Scientist: The surface this nanobody covers is a helix and the loops near it, on an actinomycete protein containing a methylated-DNA-[protein]-cysteine S-methyltransferase DNA binding domain.

The target is: MTPEEYVERVLNLVESIPEGRVMSYGAIADALAEVSGRNSPRQVGTIMARHGGGVPWHRVVNSSGRLPPGHEQEARARLLSEGVPMTGDRVRIRKAGWQPDGEGPAQ

The starting nanobody is: QVQLQESGGGLVQPGGSLRLSCAASGSSISDFALGWYRQAPGKQRELVAAINPDDETAYADSVKGRFTISRDNAKNTVYLQMNSLKPEDTAVYYCTAYNVKTRQRYWGQGTQVTVSS

Computed backbone of the complex, before any changes:
Amino acid sequence: MTPEEYVERVLNLVESIPEGRVMSYGAIADALAEVSGRNSPRQVGTIMARHGGGVPWHRVVNSSGRLPPGHEQEARARLLSEGVPMTGDRVRIRKAGWQPDGEGPAQ
Amino acid sequence: QVQLQESGGGLVQPGGSLRLSCAASGSSISDFALGWYRQAPGKQRELVAAINPDDETAYADSVKGRFTISRDNAKNTVYLQMNSLKPEDTAVYYCTAYNVKTRQRYWGQGTQVTVSS
Repeated sequence: MTPEEYVERVLNLVESIPEGRVMSYGAIADALAEVSGRNSPRQVGTIMARHGGGVPWHRVVNSSGRLPPGHEQEARARLLSEGVPMTGDRVRIRKAGWQPDGEGPAQ
Repeated sequence: QVQLQESGGGLVQPGGSLRLSCAASGSSISDFALGWYRQAPGKQRELVAAINPDDETAYADSVKGRFTISRDNAKNTVYLQMNSLKPEDTAVYYCTAYNVKTRQRYWGQGTQVTVSS
């Protein structure tokens, strides 16, 4: 898989995250690990920072539920409008996490 | 099933205030994520304010400090207090409610807010 194909796969997966759900960078990397032959949450983060402006970037958080750096207030507003459970500025990712082949933990 | 009815829009001078109300019927909104969006002519609809079932709120940067979202579950109503209004706040304002369990989103019809001399 070329680097450009990997970027496209990451962005397509992010586009698929349903309203009201989130994925961590690690969960995205894991979901693409078999097809891509790589598993790098940091590379997913770099892709989101460089190329994520056209997809629901607010639905991508870290494993602790921390919002996208530099865009926290906008992300929080969008996530609250989607009913994403939060504590302060963190997503309650155990409740809101999504798995692409089925629903993740639901509240 | 859930119907949303906005009211309180109108014409106001710059620096003025308006309070929008959105009355819900058909279901209790206590467990809904609620929000206000606006759309100006020729622009995309944008989120203005949101409030979740736990009463956590968030605002667009352009309205933060001037607008306040609140809800009254006993009246099944959500509000948007708009202070220090500017011409750039001119838009149709839409109330929205999202049922997190059913993943159904409901929209009001919109109410016009015009900020002009």

Colleague: Numbering runs sequentially along each chain, with no antibody scheme. Every structure and binding outcome we discuss is computed rather than measured.

Scientist: Does V100Y, in CDR3, retain, exceed or fall short of the starting design's binding?

Colleague: It is predicted to fall far short. Valine and tyrosine both rest against the target's Gly83, and the binder's Asp61 even gains a hydrogen bond to target Gln73. The ring may be too bulky here, but the contacts don't explain the drop.

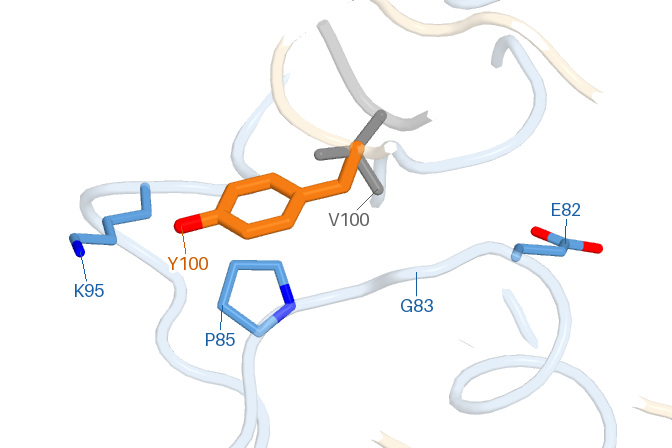
V100Y near target Glu82, Gly83 and Pro85, with the old side chain gray, the new one orange and target residues blue. Each close-up shows one of several predicted models, with close polar atoms joined by dashes; some don't hold up in repeat predictions, and the text doesn't count them.

Scientist: Is E56Q, in CDR2, worth pursuing?

Colleague: Yes, it is predicted to bind better, and becomes the best design so far. Glutamine gives up the glutamate's salt bridge to target Arg76, stays against Leu80 and hydrogen-bonds to the backbone of Met86. An amide can donate a hydrogen bond where a carboxylate cannot, which may outweigh the lost charge pair.

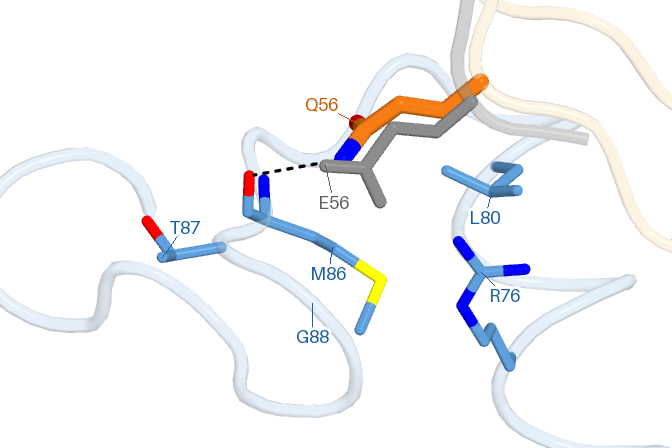
E56Q near target Arg76, Leu80 and Met86.

Scientist: Does adding A58L, also in CDR2, make it bind less well?

Colleague: Yes, far less well in the prediction. Alanine sits against Ala77 on the target's helix, whereas with leucine the binder cannot be placed reliably. There is probably no room for a larger side chain.

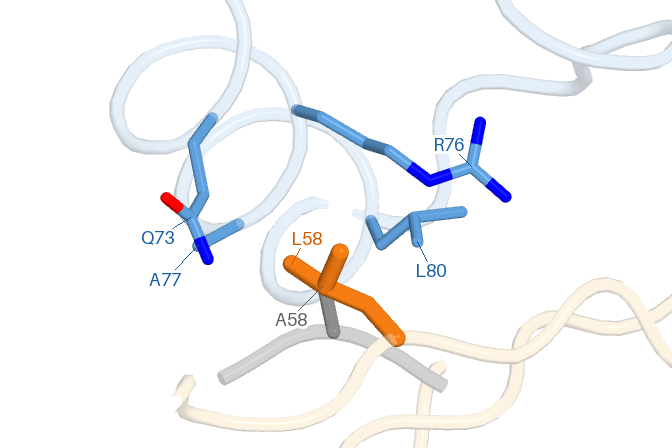
A58L near target Arg76, Ala77 and Leu80.

Scientist: Would Y98F, in CDR3, bind more weakly than the best design so far, or more strongly?

Colleague: More strongly, by prediction, so it joins E56Q. The ring still lies against target Glu19 and Glu82, though its hydrogen bond to the Glu19 backbone goes, as does one from binder Lys64 to target Gln73. Perhaps the hydroxyl's bond doesn't repay the cost of taking it out of water.

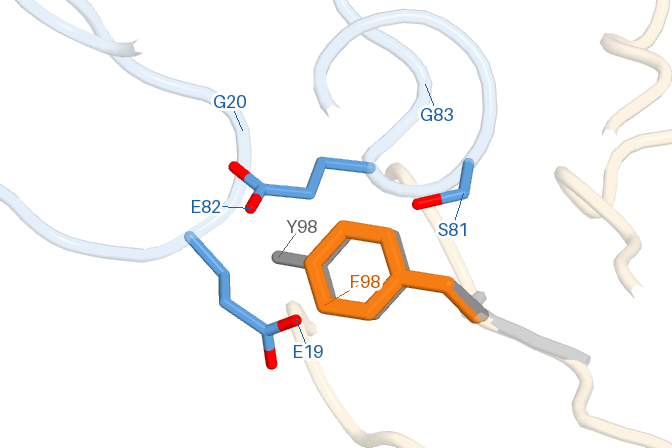
Y98F near target Glu19 and Glu82.

Scientist: Is R103M, in the same loop, bad news for binding?

Colleague: Yes, the prediction is far worse. Arginine sits near the like charge of target Arg21, and methionine removes that pairing but only grazes Pro18 and Glu19. The positive charge may be useful overall, given the target's nearby glutamates.

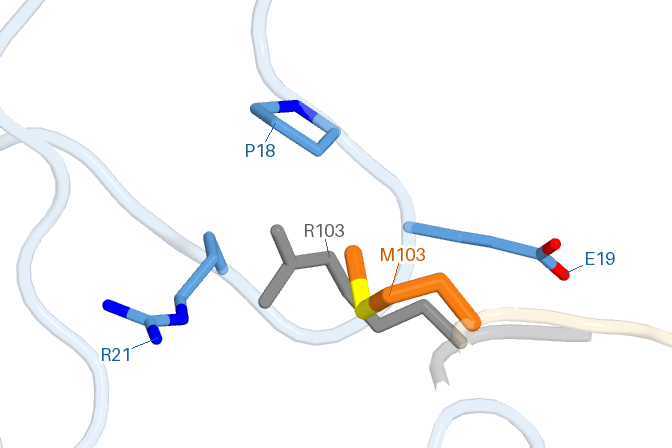
R103M near target Pro18, Glu19 and Arg21.

Scientist: Would F98I bind any differently from the best design so far?

Colleague: Yes, more weakly, as modelled. Isoleucine keeps the contact with target Glu82 but loses Glu19. The binder's Arg103 gains contacts with target Gly20 and Glu82, while its Ala33, Gln56 and Tyr59 lose theirs with target Ser81, Met86 and Gln73, respectively. Branching next to the backbone may unsettle the fit.

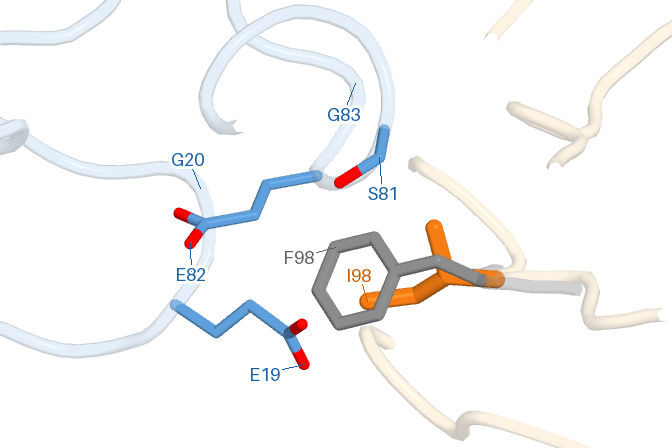
F98I near target Glu19, Ser81 and Glu82.

Scientist: Does R105G, in CDR3, retain, exceed or fall short of the best binding so far?

Colleague: It falls far short in the prediction. Arginine forms a salt bridge with target Glu19 and a hydrogen bond to the Ser81 backbone. Glycine makes neither, and a new hydrogen bond from binder Tyr37 to that serine apparently cannot compensate.

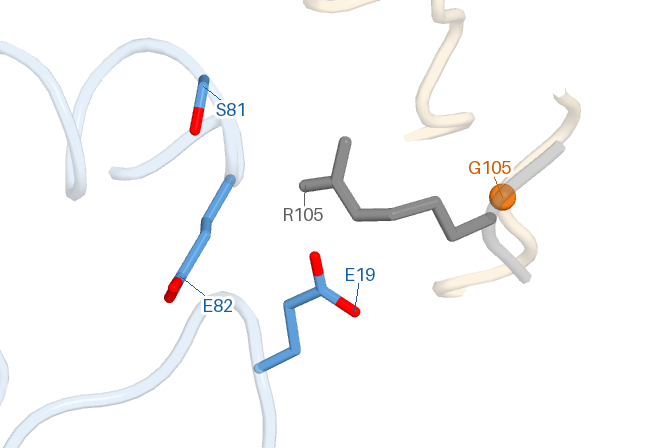
R105G near target Glu19, Ser81 and Glu82.

Scientist: Is its neighbor's substitution, Q104R, worth pursuing?

Colleague: Not for binding, which is predicted to be about the same. Neither side chain holds a contact with the target, although binder Lys64 regains its hydrogen bond to target Gln73. Gln104 stays.

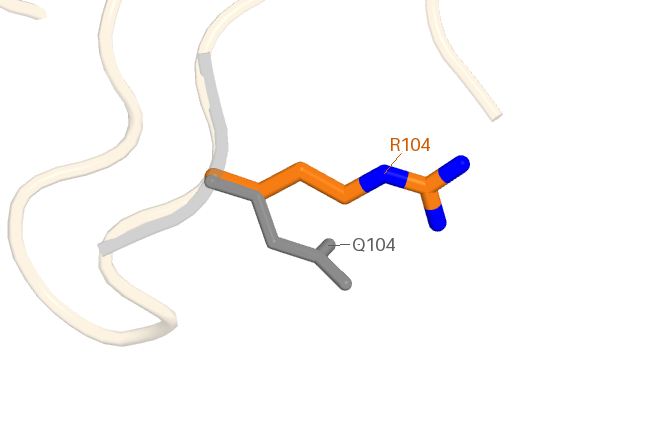
Q104R, with no target residue close enough to draw.

Scientist: Does N52Y/F98G/V100P bind less well than the best design so far?

Colleague: Yes, it is predicted to be far worse. The original residues touch target Leu80, the Glu19 and Glu82 pair, and Gly83, respectively, but the variant has no dependable placement. It adds bulk to CDR2, removes a CDR3 ring and constrains that loop's backbone, and this design alone cannot separate those effects.

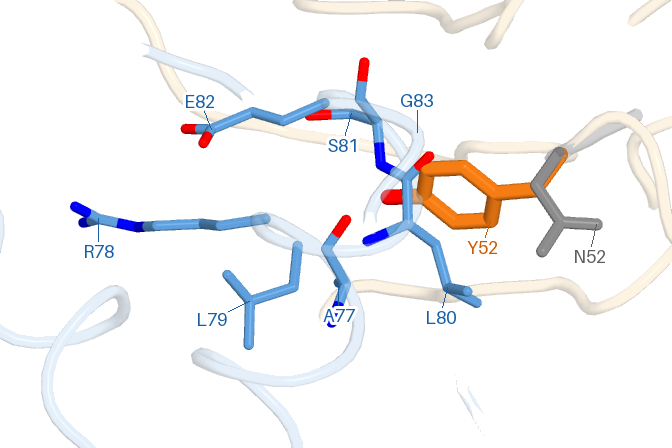
N52Y near target Leu80, Ser81 and Gly83, with the variant laid onto the earlier design's pose.

Scientist: Would R105A bind more weakly or more strongly?

Colleague: Much more weakly, most likely. Again the predicted links to target Glu19 and Ser81 vanish, despite new contacts from binder Gln56 to target Met86 and binder Arg103 to target Pro18. Since alanine fares like glycine, the missing arginine is a likelier cause than a floppier backbone.

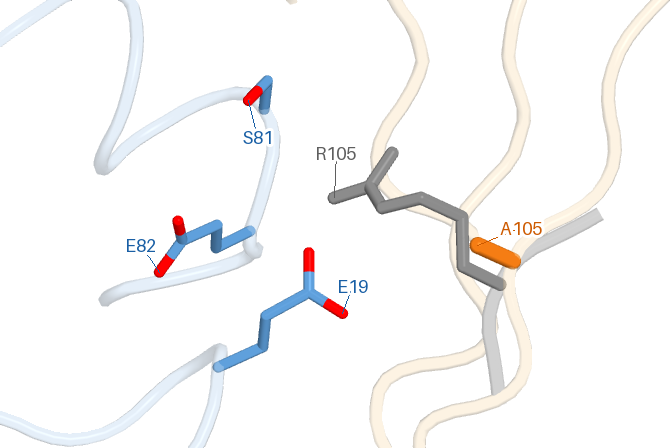
R105A near target Glu19, Ser81 and Glu82.

Scientist: Is N52Y on its own bad news?

Colleague: Yes, predicted binding is far worse. Asparagine fits against target Leu80, while tyrosine leaves the binder's position uncertain, perhaps through crowding. This substitution is enough to account for the triple's result, though that doesn't clear the other two.

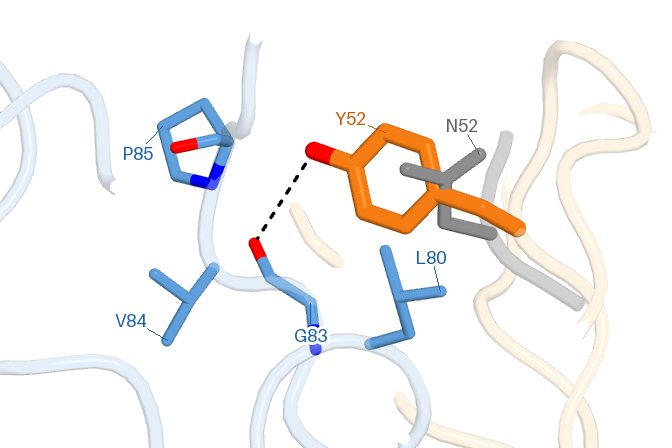
N52Y near target Leu80, Gly83 and Val84.

Scientist: Would A58G bind any differently?

Colleague: Yes, more strongly in the prediction, so it joins E56Q/Y98F. Alanine presses on target Ala77, whereas glycine just brushes Arg76, Ala77 and Leu80. Binder Asn52 gains a hydrogen bond to the target's Val84 backbone, binder Gln56 settles against target Met86, and binder Lys64 bonds to target Gln73 as binder Tyr59 lets go of it. Together with the leucine result, this suggests that less bulk lets CDR2 seat better.

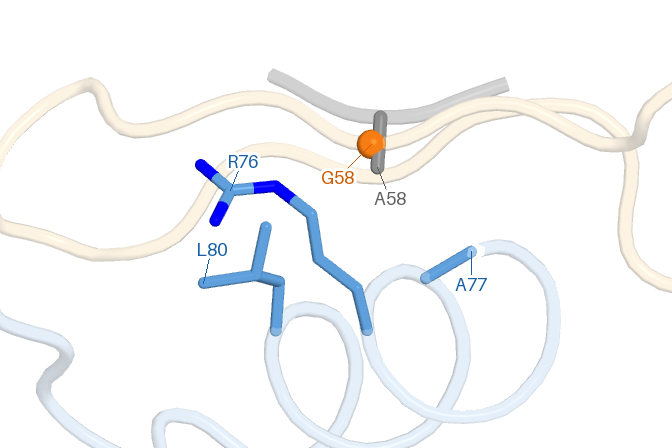
A58G near target Arg76, Ala77 and Leu80.

Scientist: Does F32Y, in CDR1, retain, exceed or fall short of that binding?

Colleague: It is predicted to roughly retain it. Neither ring consistently reaches the target, so the hydroxyl seems to have nothing to add. Phe32 stays.

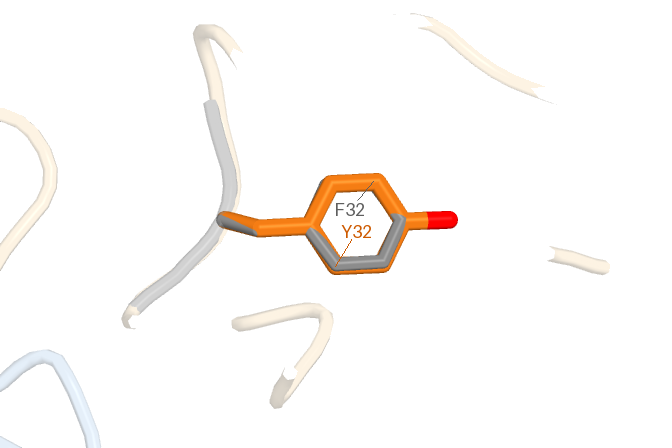
F32Y, with no target residue close enough to draw.

Scientist: With Gly58 in place, is Q104R worth pursuing?

Colleague: Not for binding, which again comes out about equal in the prediction. Both glutamine and arginine stay clear of the target, so the substitution is left out.

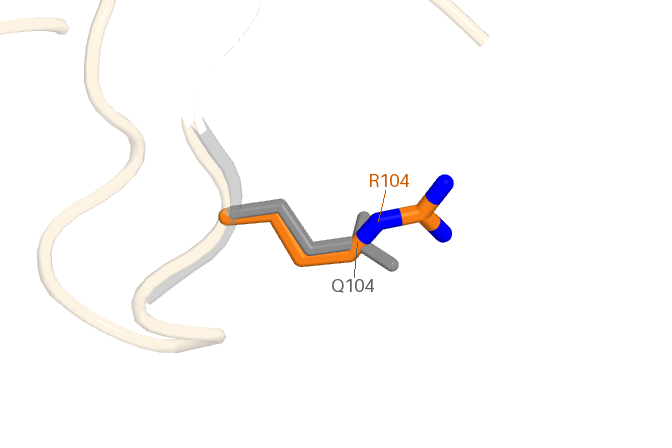
Q104R, with no target residue near enough to show.

Scientist: Does N52D/D54E/F98L bind less well than the best design so far?

Colleague: No, it is predicted to bind better, and all three carry forward. In CDR2, Asp52 keeps target Leu80 but loses the asparagine's contacts with Gly83 and Val84. The binder's Asp54 only skims target Pro85, whereas the longer Glu54 forms a salt bridge with target Arg92. Binder Leu98 touches target Glu82 but no longer Glu19.

Elsewhere, binder Arg103 trades its contact with target Pro18 for hydrogen bonds to the Glu19 and Glu82 backbones. The binder's Ala33 and Val100 lose their contacts, and its Asp61 nears the like charge of target Glu74. The salt bridge is a plausible help, but no single substitution can take the credit. Leucine loses the same Glu19 contact as isoleucine, so that loss need not be decisive.

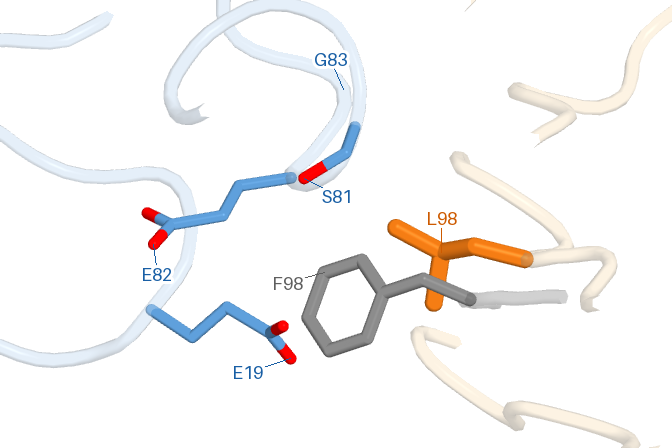
F98L near target Glu19, Ser81 and Glu82.

Scientist: Would A50L, in CDR2, bind more weakly than that design, or more strongly?

Colleague: Far more weakly, the prediction says. Both side chains touch target Leu80 and Ser81. Binder Gln56 gains a hydrogen bond to the target's Gly88 backbone, but framework Leu47 loses target Arg78 and framework Asp61 loses its bond to target Gln73. The extra bulk may tilt the nanobody off the helix.

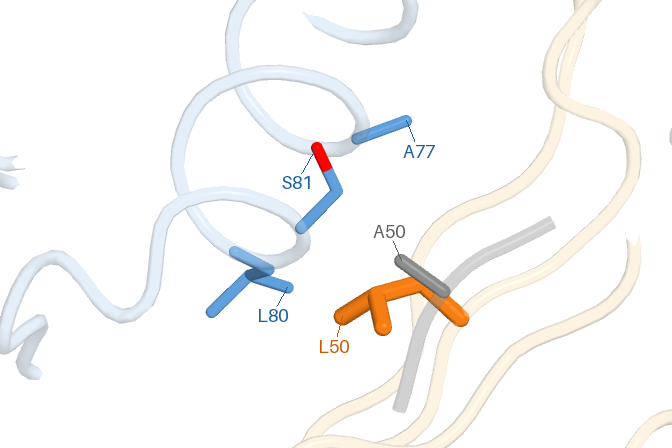
A50L near target Ala77, Leu80 and Ser81.

Scientist: Which design is best overall?

Colleague: The one with N52D/D54E/E56Q/A58G/Y98L. It is predicted to bind far better than the start, with a confidently modelled interface.

Its sequence is: QVQLQESGGGLVQPGGSLRLSCAASGSSISDFALGWYRQAPGKQRELVAAIDPEDQTGYADSVKGRFTISRDNAKNTVYLQMNSLKPEDTAVYYCTALNVKTRQRYWGQGTQVTVSS

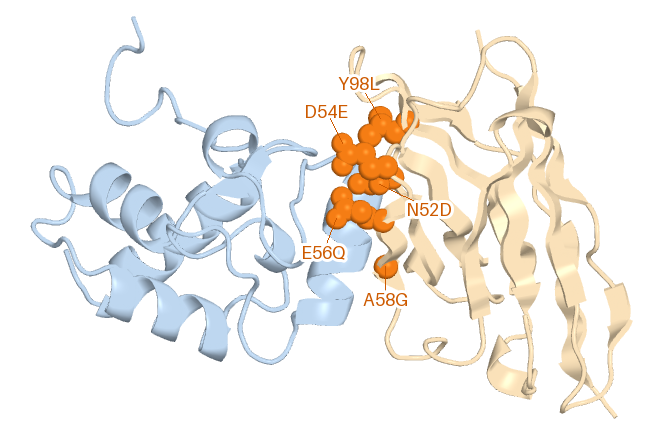
The final complex, with the target pale blue, the binder pale orange and side chains that differ from the start as orange spheres.

Scientist: So what does this target want from a binder?

Colleague: The predictions favor small residues facing the helix around target Ala77, Leu80 and Ser81: binder Ala50, Gly58 and a compact polar residue at 52, with framework Leu47 alongside. Around them, binder Gln56 bonds to the target's Met86 backbone, binder Thr57 to target Arg76, and binder Asp61 and Lys64 to target Gln73. Binder Glu54 pairs with target Arg92, though its benefit is not isolated.

In CDR3, they favor arginines at 103 and 105, both forming salt bridges with target Glu19 in the final design, and a nonpolar residue at 98 against target Glu82, either phenylalanine or, with its companion substitutions, leucine. The substitutions at binder positions 32 and 104 make little difference. The predictions argue against bulky side chains at 50, 52 and 58, tyrosine at 100, isoleucine at 98, and giving up either arginine.